The binder covers a surface made of helix faces, strand residues and nearby loops, where lysine and arginine side chains lie among small and nonpolar ones. This surface belongs to a winged helix-turn-helix transcriptional regulator from the TACK group, and the binder is a nanobody (VHH).

Target sequence: MPCGRRSTRKEKPVEGGKEGAKLDDLSKKILDTMKKLGKPVKCGDIAKELGVPVQQVTGKMRSLMKSGLVKKGEGGTYTLA

Starting nanobody: QVQLVESGGGLVQAGGSLRLSCAASRSTITPLIMGWYRQAPGKQRELVADIDIGGDTMYADSVKGRFTIARDNAKNTAYLQMNSLKPEDTAVYYCNAEFDDPDIGELWGQGTQVTVSS

Folding the sequences together gives this model.
Amino acid sequence: MPCGRRSTRKEKPVEGGKEGAKLDDLSKKILDTMKKLGKPVKCGDIAKELGVPVQQVTGKMRSLMKSGLVKKGEGGTYTLA
Amino acid sequence: QVQLVESGGGLVQAGGSLRLSCAASRSTITPLIMGWYRQAPGKQRELVADIDIGGDTMYADSVKGRFTIARDNAKNTAYLQMNSLKPEDTAVYYCNAEFDDPDIGELWGQGTQVTVSS
Repeated sequence: MPCGRRSTRKEKPVEGGKEGAKLDDLSKKILDTMKKLGKPVKCGDIAKELGVPVQQVTGKMRSLMKSGLVKKGEGGTYTLA
Repeated sequence: QVQLVESGGGLVQAGGSLRLSCAASRSTITPLIMGWYRQAPGKQRELVADIDIGGDTMYADSVKGRFTIARDNAKNTAYLQMNSLKPEDTAVYYCNAEFDDPDIGELWGQGTQVTVSS
């Protein structure tokens, strides 16, 4: 029987529960950017600020909305909840 | 001038299906997000489904497994396939599109009535 170790790399274990899922680095940067700007922002504005593709921001923003951390504003903008 | 051109909708019996379409006409810019919200009399407008430019989808819990949203980026068009319709799905359905463009921002359709009879 193996001594309880593996020589090959494995995928990381599942992180905490999905409802209490920890924020990844991009989501934290999005929230910090929104806090810094202090006004309703579009995903494109955040993408420019962070230097990332806008599609990554749209995905995270919608997840943050579902989590209740952001809300949709007018004109395609988002605000902190 | 960019406009959302909606089609589909109407009257259908419970258990039936409808397909909504929404095109961002005259736009050379692909919308970041397209989707539908709905509003029944006396209720607040609620998200039904949306789809982002990369094809990632979100659905309201009440429609999961019955509705499917898709988009054709070459035509700047989204489609909402609504199957297994229930009377509680009766509402005005509004197309929504969000753009990465400072002048456009966000557009709403005029609304399409969907009525599901028992």

All structures and binding effects here are model predictions, and experiments might show something different. Residues are numbered sequentially along each chain, without an antibody numbering scheme. Each mutant is made from and compared with the parent, meaning the best design so far.

## Mutant 1: D56S and D101R

Problem: Binder Asp56, in CDR2, forms a salt bridge and a backbone hydrogen bond with target Arg62. Binder Asp101, in CDR3, has no steady partner. Which direction does predicted binding move with D56S and D101R?

Solution: Nowhere; it stays about flat, and the parent is kept. Ser56 retains only the hydrogen bond, and Arg101 grazes target Lys42. New contacts, from binder Ile33 to target Thr58 and binder Asp61 to target Lys66, may offset the lost bridge.

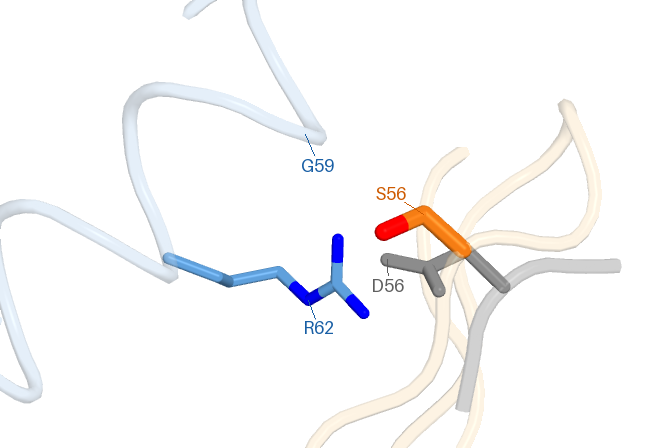
D56S is shown near target Gly59 and Arg62, with the old side chain gray, the new one orange and target residues blue. Each close-up shows one of several predicted models, with close polar atoms joined by dashes; the text counts only contacts that most of the models share.

## Mutant 2: G105S

Problem: Binder Gly105, in CDR3, brushes target Lys42 and Gly75. True or false: G105S would cost the binder some of its predicted binding.

Solution: False; predicted binding is retained at about the same level, and the parent stays. Ser105 hydrogen-bonds to target Lys42, and binder Ile33 settles against target Thr58. An exposed hydrogen bond may add little because water competes for it.

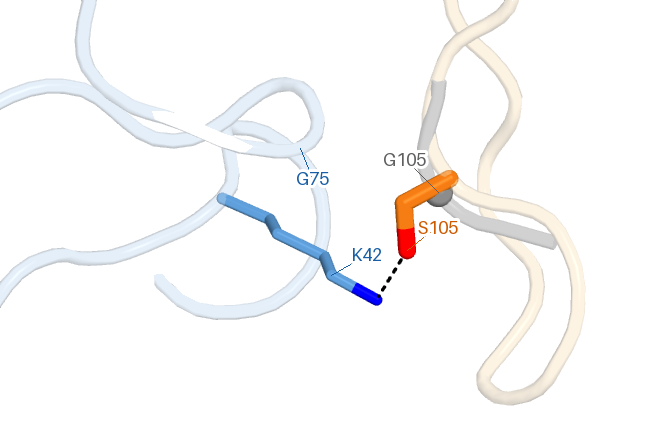
G105S is shown beside target Lys42 and Gly75.

## Mutant 3: D100I

Problem: Binder Asp100, in CDR3, only skims target Gly44 and Val54. Which direction does the computed affinity move with D100I?

Solution: Downward, so the substitution is dropped. The mutant cannot be placed reliably on the target. Such faint contacts do not explain the loss, though aspartate may help shape the loop.

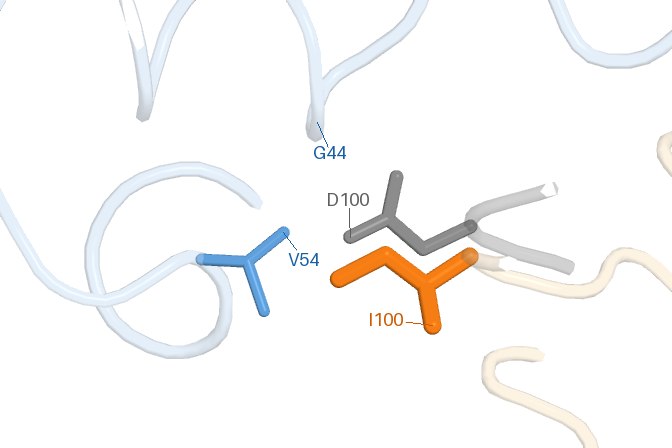
D100I is shown with target Gly44 and Val54.

## Mutant 4: I33V and D56N

Problem: Binder Ile33, in CDR1, rests against target Arg62, which binder Asp56 holds by a salt bridge and a backbone hydrogen bond. Which direction does modelled binding move with I33V and D56N?

Solution: Upward, by a large margin, and this mutant becomes the parent. Val33 still meets target Arg62, while Asn56 lies against target Gly59 and Arg62. Binder Asp50 gains a salt bridge to target Lys72. Binder Asp52 and Met58 both leave Arg62, and Asp52 now hydrogen-bonds to target Thr58. This rearrangement may explain the gain, but neither substitution can be credited alone.

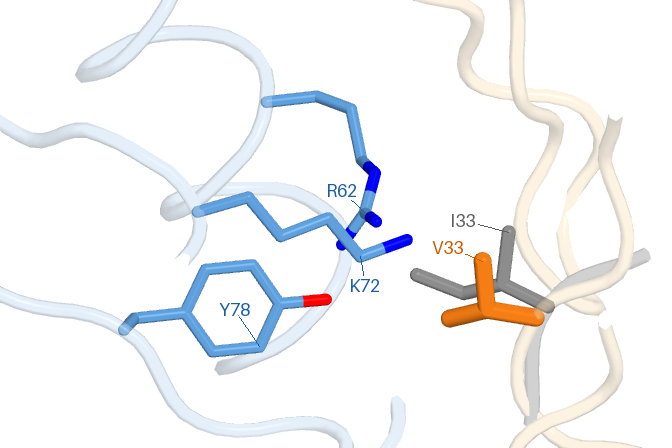
I33V is shown with target Arg62, Lys72 and Tyr78.

## Mutant 5: L32M and E98K

Problem: Binder Leu32, in CDR1, leans on target Val54. Binder Glu98, in CDR3, forms a salt bridge with target Lys72, hydrogen-bonds to Tyr78 and touches Gly76. True or false: L32M with E98K is predicted to weaken binding.

Solution: True; much predicted binding is lost, and the parent stays. No dependable bound arrangement emerges. Lys98 would probably repel target Lys72, although the effect of Met32 cannot be separated out.

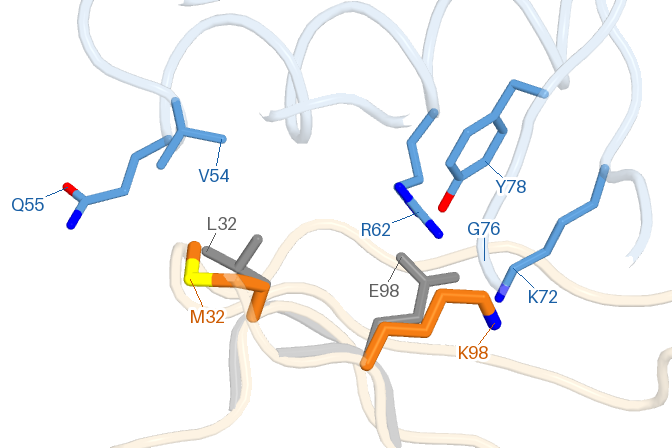
E98K and L32M are overlaid on the parent's pose, near target Val54, Lys72, Gly76 and Tyr78.

## Mutant 6: G105S

Problem: In the current parent, binder Gly105 makes only glancing contact with target Lys42. Which direction does the predicted affinity move with G105S in this setting?

Solution: Upward, and Ser105 is carried forward. It sits against target Lys42, plausibly supplying surface that glycine lacks. The same substitution is neutral in the starting design, so its value appears to depend on the rest of the interface.

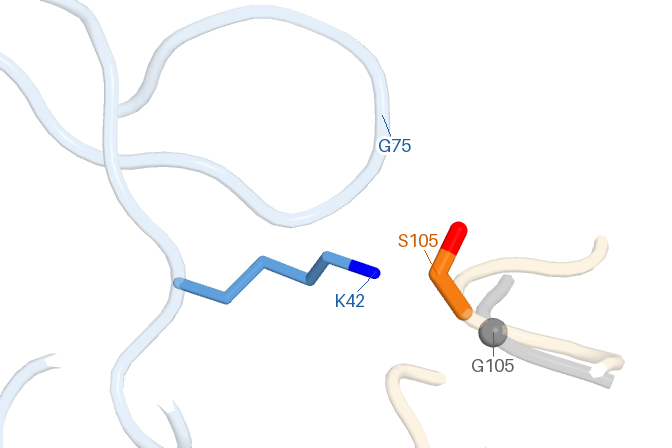
G105S appears next to target Lys42 and Gly75.

## Mutant 7: I53T

Problem: Binder Ile53, in CDR2, lies against Gln55 on a target helix. Which direction does computed binding move with I53T?

Solution: Nowhere; it stays roughly flat, and the parent is unchanged. The smaller Thr53 scarcely reaches target Gln55, which suggests that the isoleucine contact contributes little.

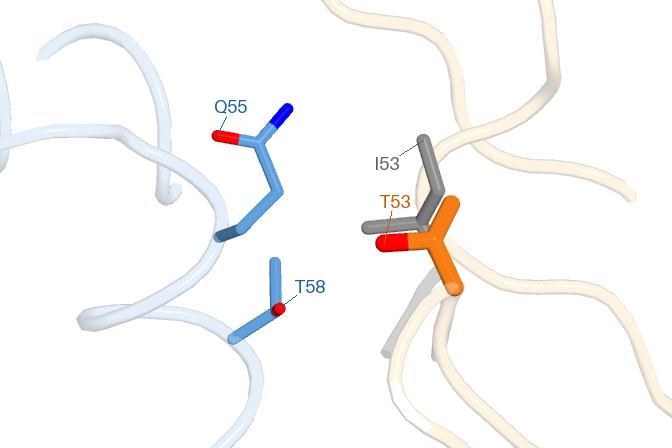
I53T is shown with target Gln55 and Thr58.

## Mutant 8: E98R and E106L

Problem: Binder Glu98 engages target Lys72, Gly76 and Tyr78. Binder Glu106, also in CDR3, rests on target Gly75 and hydrogen-bonds to the Gly76 backbone. True or false: E98R with E106L would cost some modelled binding.

Solution: True; the predicted loss is large, and neither is kept. The mutant's position on the target is uncertain. Arginine likely brings an unfavorable charge near target Lys72, and leucine's side chain cannot hydrogen-bond, so either or both may be responsible.

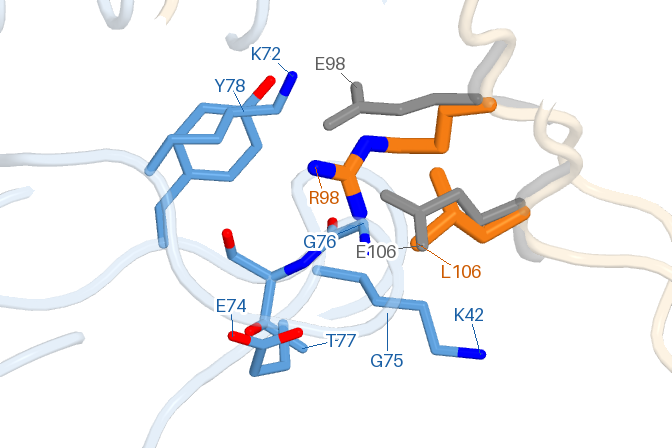
E98R and E106L are overlaid on the parent's pose, near target Lys72, Gly75, Gly76 and Tyr78.

## Mutant 9: E106S

Problem: Binder Glu106 meets the target loop at Gly75 and Gly76. Which direction does the expected affinity move with E106S alone?

Solution: Downward, steeply, so Glu106 stays. The model finds no reliable pose. Serine is polar but uncharged, and probably too short to reach the loop's backbone as glutamate does.

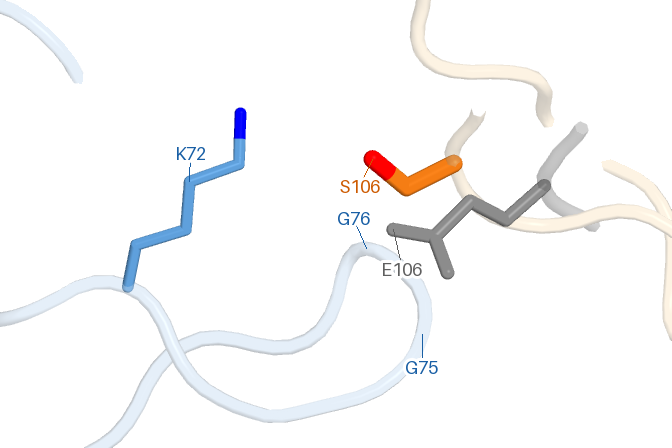
E106S is shown with target Lys72, Gly75 and Gly76.

## Mutant 10: M58I

Problem: Binder Met58, in CDR2, nestles against Met65 and Lys66 on a target helix. Which direction does predicted binding move with M58I?

Solution: Downward, by a lot, and the parent is kept. Ile58 touches both residues and adds target Arg62, but binder Asp50 loses its salt bridge to target Lys72. Isoleucine branches close to the backbone and may disturb this charged network where flexible methionine fits.

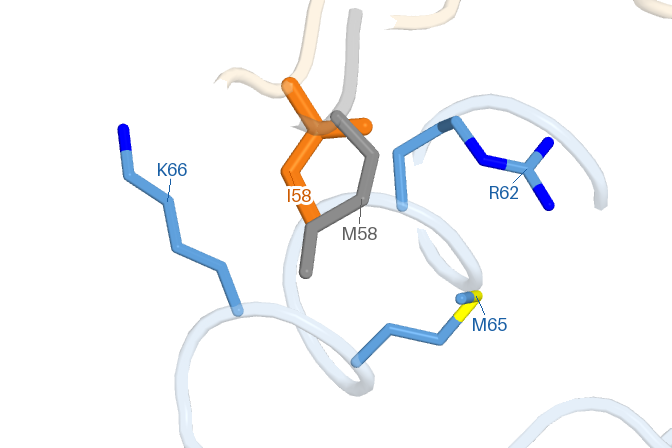
M58I is shown against target Arg62, Met65 and Lys66.

## Mutant 11: D52E

Problem: Binder Asp52, in CDR2, sits against target Thr58 and hydrogen-bonds to it and to the Gly59 backbone. True or false: D52E is expected to cost some binding.

Solution: True, predicted binding is lost, and Asp52 stays. Glu52 keeps both hydrogen bonds and also presses on target Gly59 and Arg62, while binder Asn56 loses touch with Gly59. The extra methylene may crowd a site that aspartate already fills.

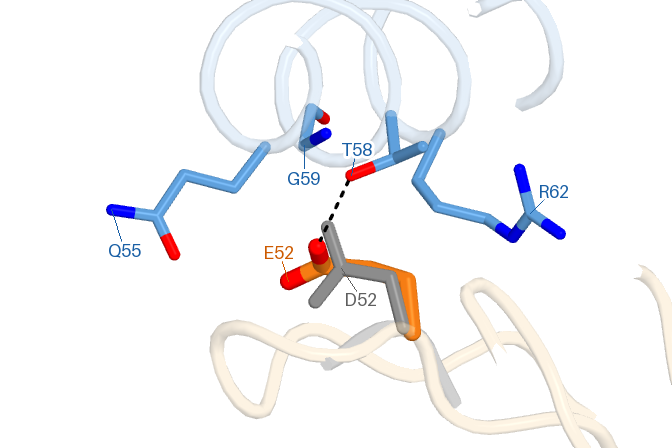
D52E is shown among target Gln55, Thr58, Gly59 and Arg62.

## Mutant 12: D50Y

Problem: Binder Asp50, in CDR2, forms salt bridges with target Arg62 and Lys72. Which direction does the modelled affinity move with D50Y?

Solution: Downward, sharply, and the mutant is set aside. It has no trustworthy placement on the target. Neutral tyrosine cannot balance two positive charges, and its ring is probably too bulky here.

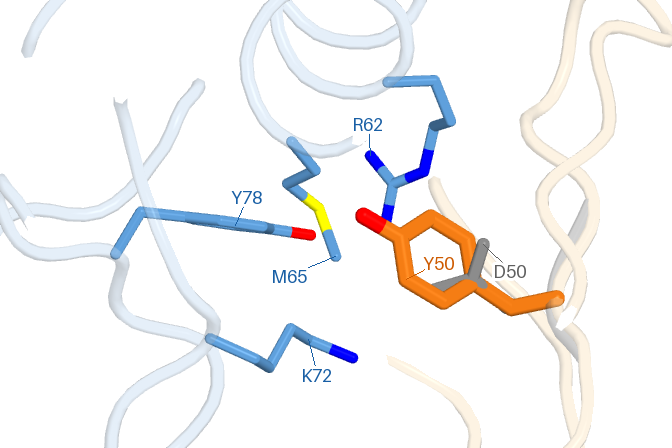
D50Y is overlaid on the parent's pose, with target Arg62, Met65, Lys72 and Tyr78.

## Mutant 13: E98L

Problem: Binder Glu98 pairs with target Lys72, hydrogen-bonds to Tyr78 and lies against both Gly76 and Tyr78. Which direction does computed binding move with E98L?

Solution: Downward, by a wide margin, so the parent stays. No convincing complex emerges. Leucine offers similar bulk, which suggests that packing cannot replace the carboxylate's charge and hydrogen bond.

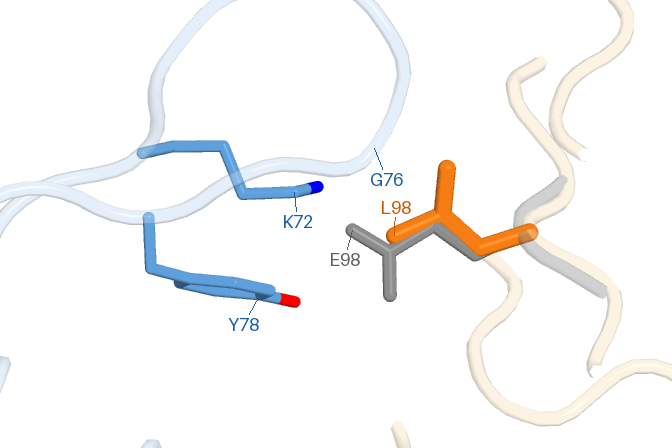
E98L is overlaid on the parent's pose, with target Lys72, Gly76 and Tyr78.

## Mutant 14: I53T and G54L

Problem: Binder Ile53 contacts target Gln55, while its CDR2 neighbor Gly54 has no lasting contact. True or false: I53T with G54L would cost the binder some predicted binding.

Solution: False; it gains predicted binding and becomes the parent. Thr53 only grazes target Gln55, but Leu54 now packs against it. Binder Ser105 switches from packing to hydrogen bonding with target Lys42. Since I53T alone is neutral in the same parent, Leu54 probably supplies the gain, perhaps with help from Thr53.

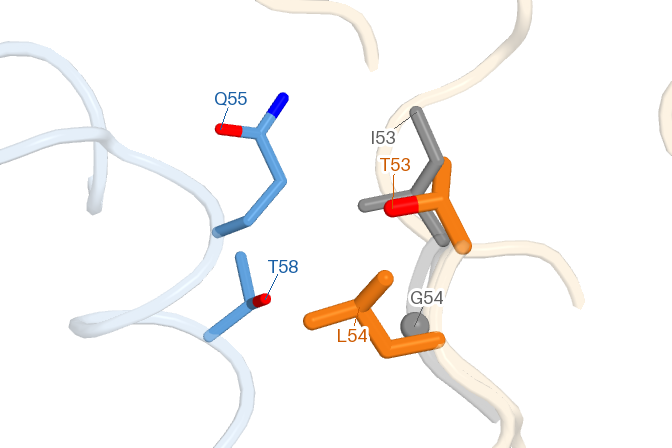
I53T and G54L are shown with target Gln55 and Thr58.

## Mutant 15: T57Q

Problem: Binder Thr57, in CDR2, hydrogen-bonds through its backbone to target Lys66. Which direction does the predicted affinity move with T57Q?

Solution: Nowhere; it essentially stays put, and Thr57 is kept. Gln57 makes the same bond, presumably because a backbone contact depends little on the side chain.

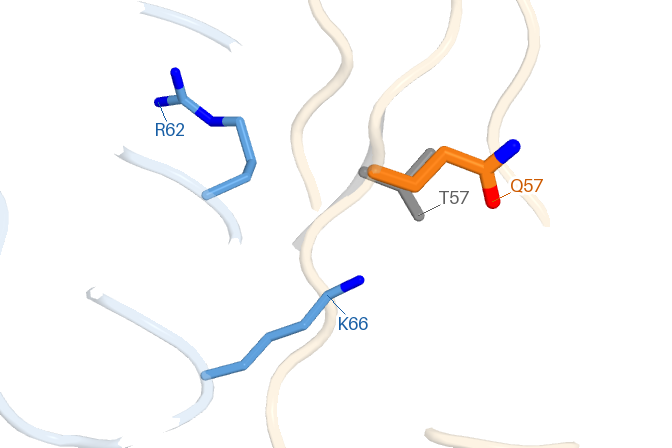
T57Q is shown near target Arg62 and Lys66.

## Mutant 16: E98N

Problem: Binder Glu98 still reaches target Lys72, Gly76 and Tyr78. Which direction does modelled binding move with E98N?

Solution: Downward, strongly, and the parent is kept. The pose shifts, leaving Asn98 in faint contact with target Lys72 and Gly76. Binder Asp50 loses its bridge to Lys72, and binder Leu32 and Val33 part from target Thr58 and Arg62, respectively. New contacts from binder Met58 and Ser105 do not compensate. Being shorter and neutral, asparagine apparently cannot anchor this region.

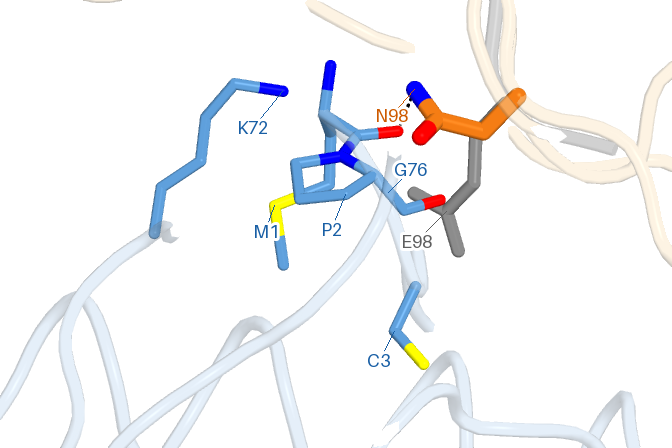
E98N is shown with the parent overlaid on the new pose, alongside target Met1, Pro2, Cys3, Lys72 and Gly76.

## What this target wants

The best design is mutant 14, which carries I33V, I53T, G54L, D56N and G105S. It is predicted to bind far better than the start, and its interface is modelled with confidence.

Final nanobody: QVQLVESGGGLVQAGGSLRLSCAASRSTITPLVMGWYRQAPGKQRELVADIDTLGNTMYADSVKGRFTIARDNAKNTAYLQMNSLKPEDTAVYYCNAEFDDPDISELWGQGTQVTVSS

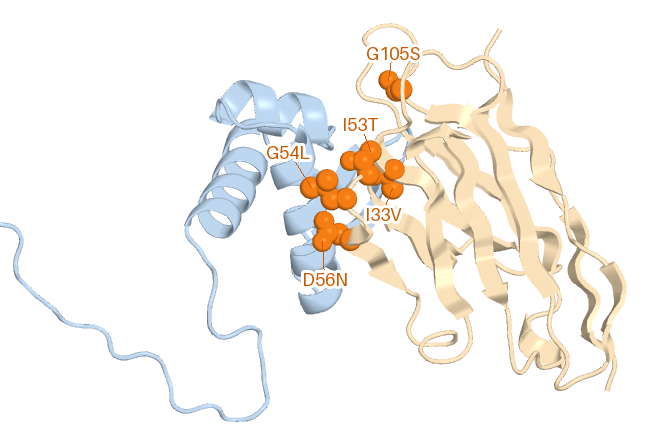
The whole final complex shows the target in pale blue, the binder in pale orange and side chains that differ from the start as orange spheres.

The predictions favor well-placed acidic side chains on this basic surface. Binder Asp50 bridges target Arg62 and Lys72, binder Glu98 joins target Lys72 and Tyr78, and binder Glu106 reaches the target's Gly75 and Gly76 loop. Every mutant that replaces one of these fares far worse.

Along the target's helical face, the predictions favor a close fit: short binder Asp52 at target Thr58, flexible binder Met58 at target Met65 and Lys66, and binder Leu54 against target Gln55. Binder Val33 and Asn56 help as a pair, and with them in place, small polar Ser105 helps at target Lys42. Binder positions 53 and 57 tolerate the substitutions tried.

The predictions argue against neutral or positive replacements for the anchoring acids, and against isoleucine at binder position 100. They also disfavor extra length at 52 and branching at 58, even though both look conservative and add contacts.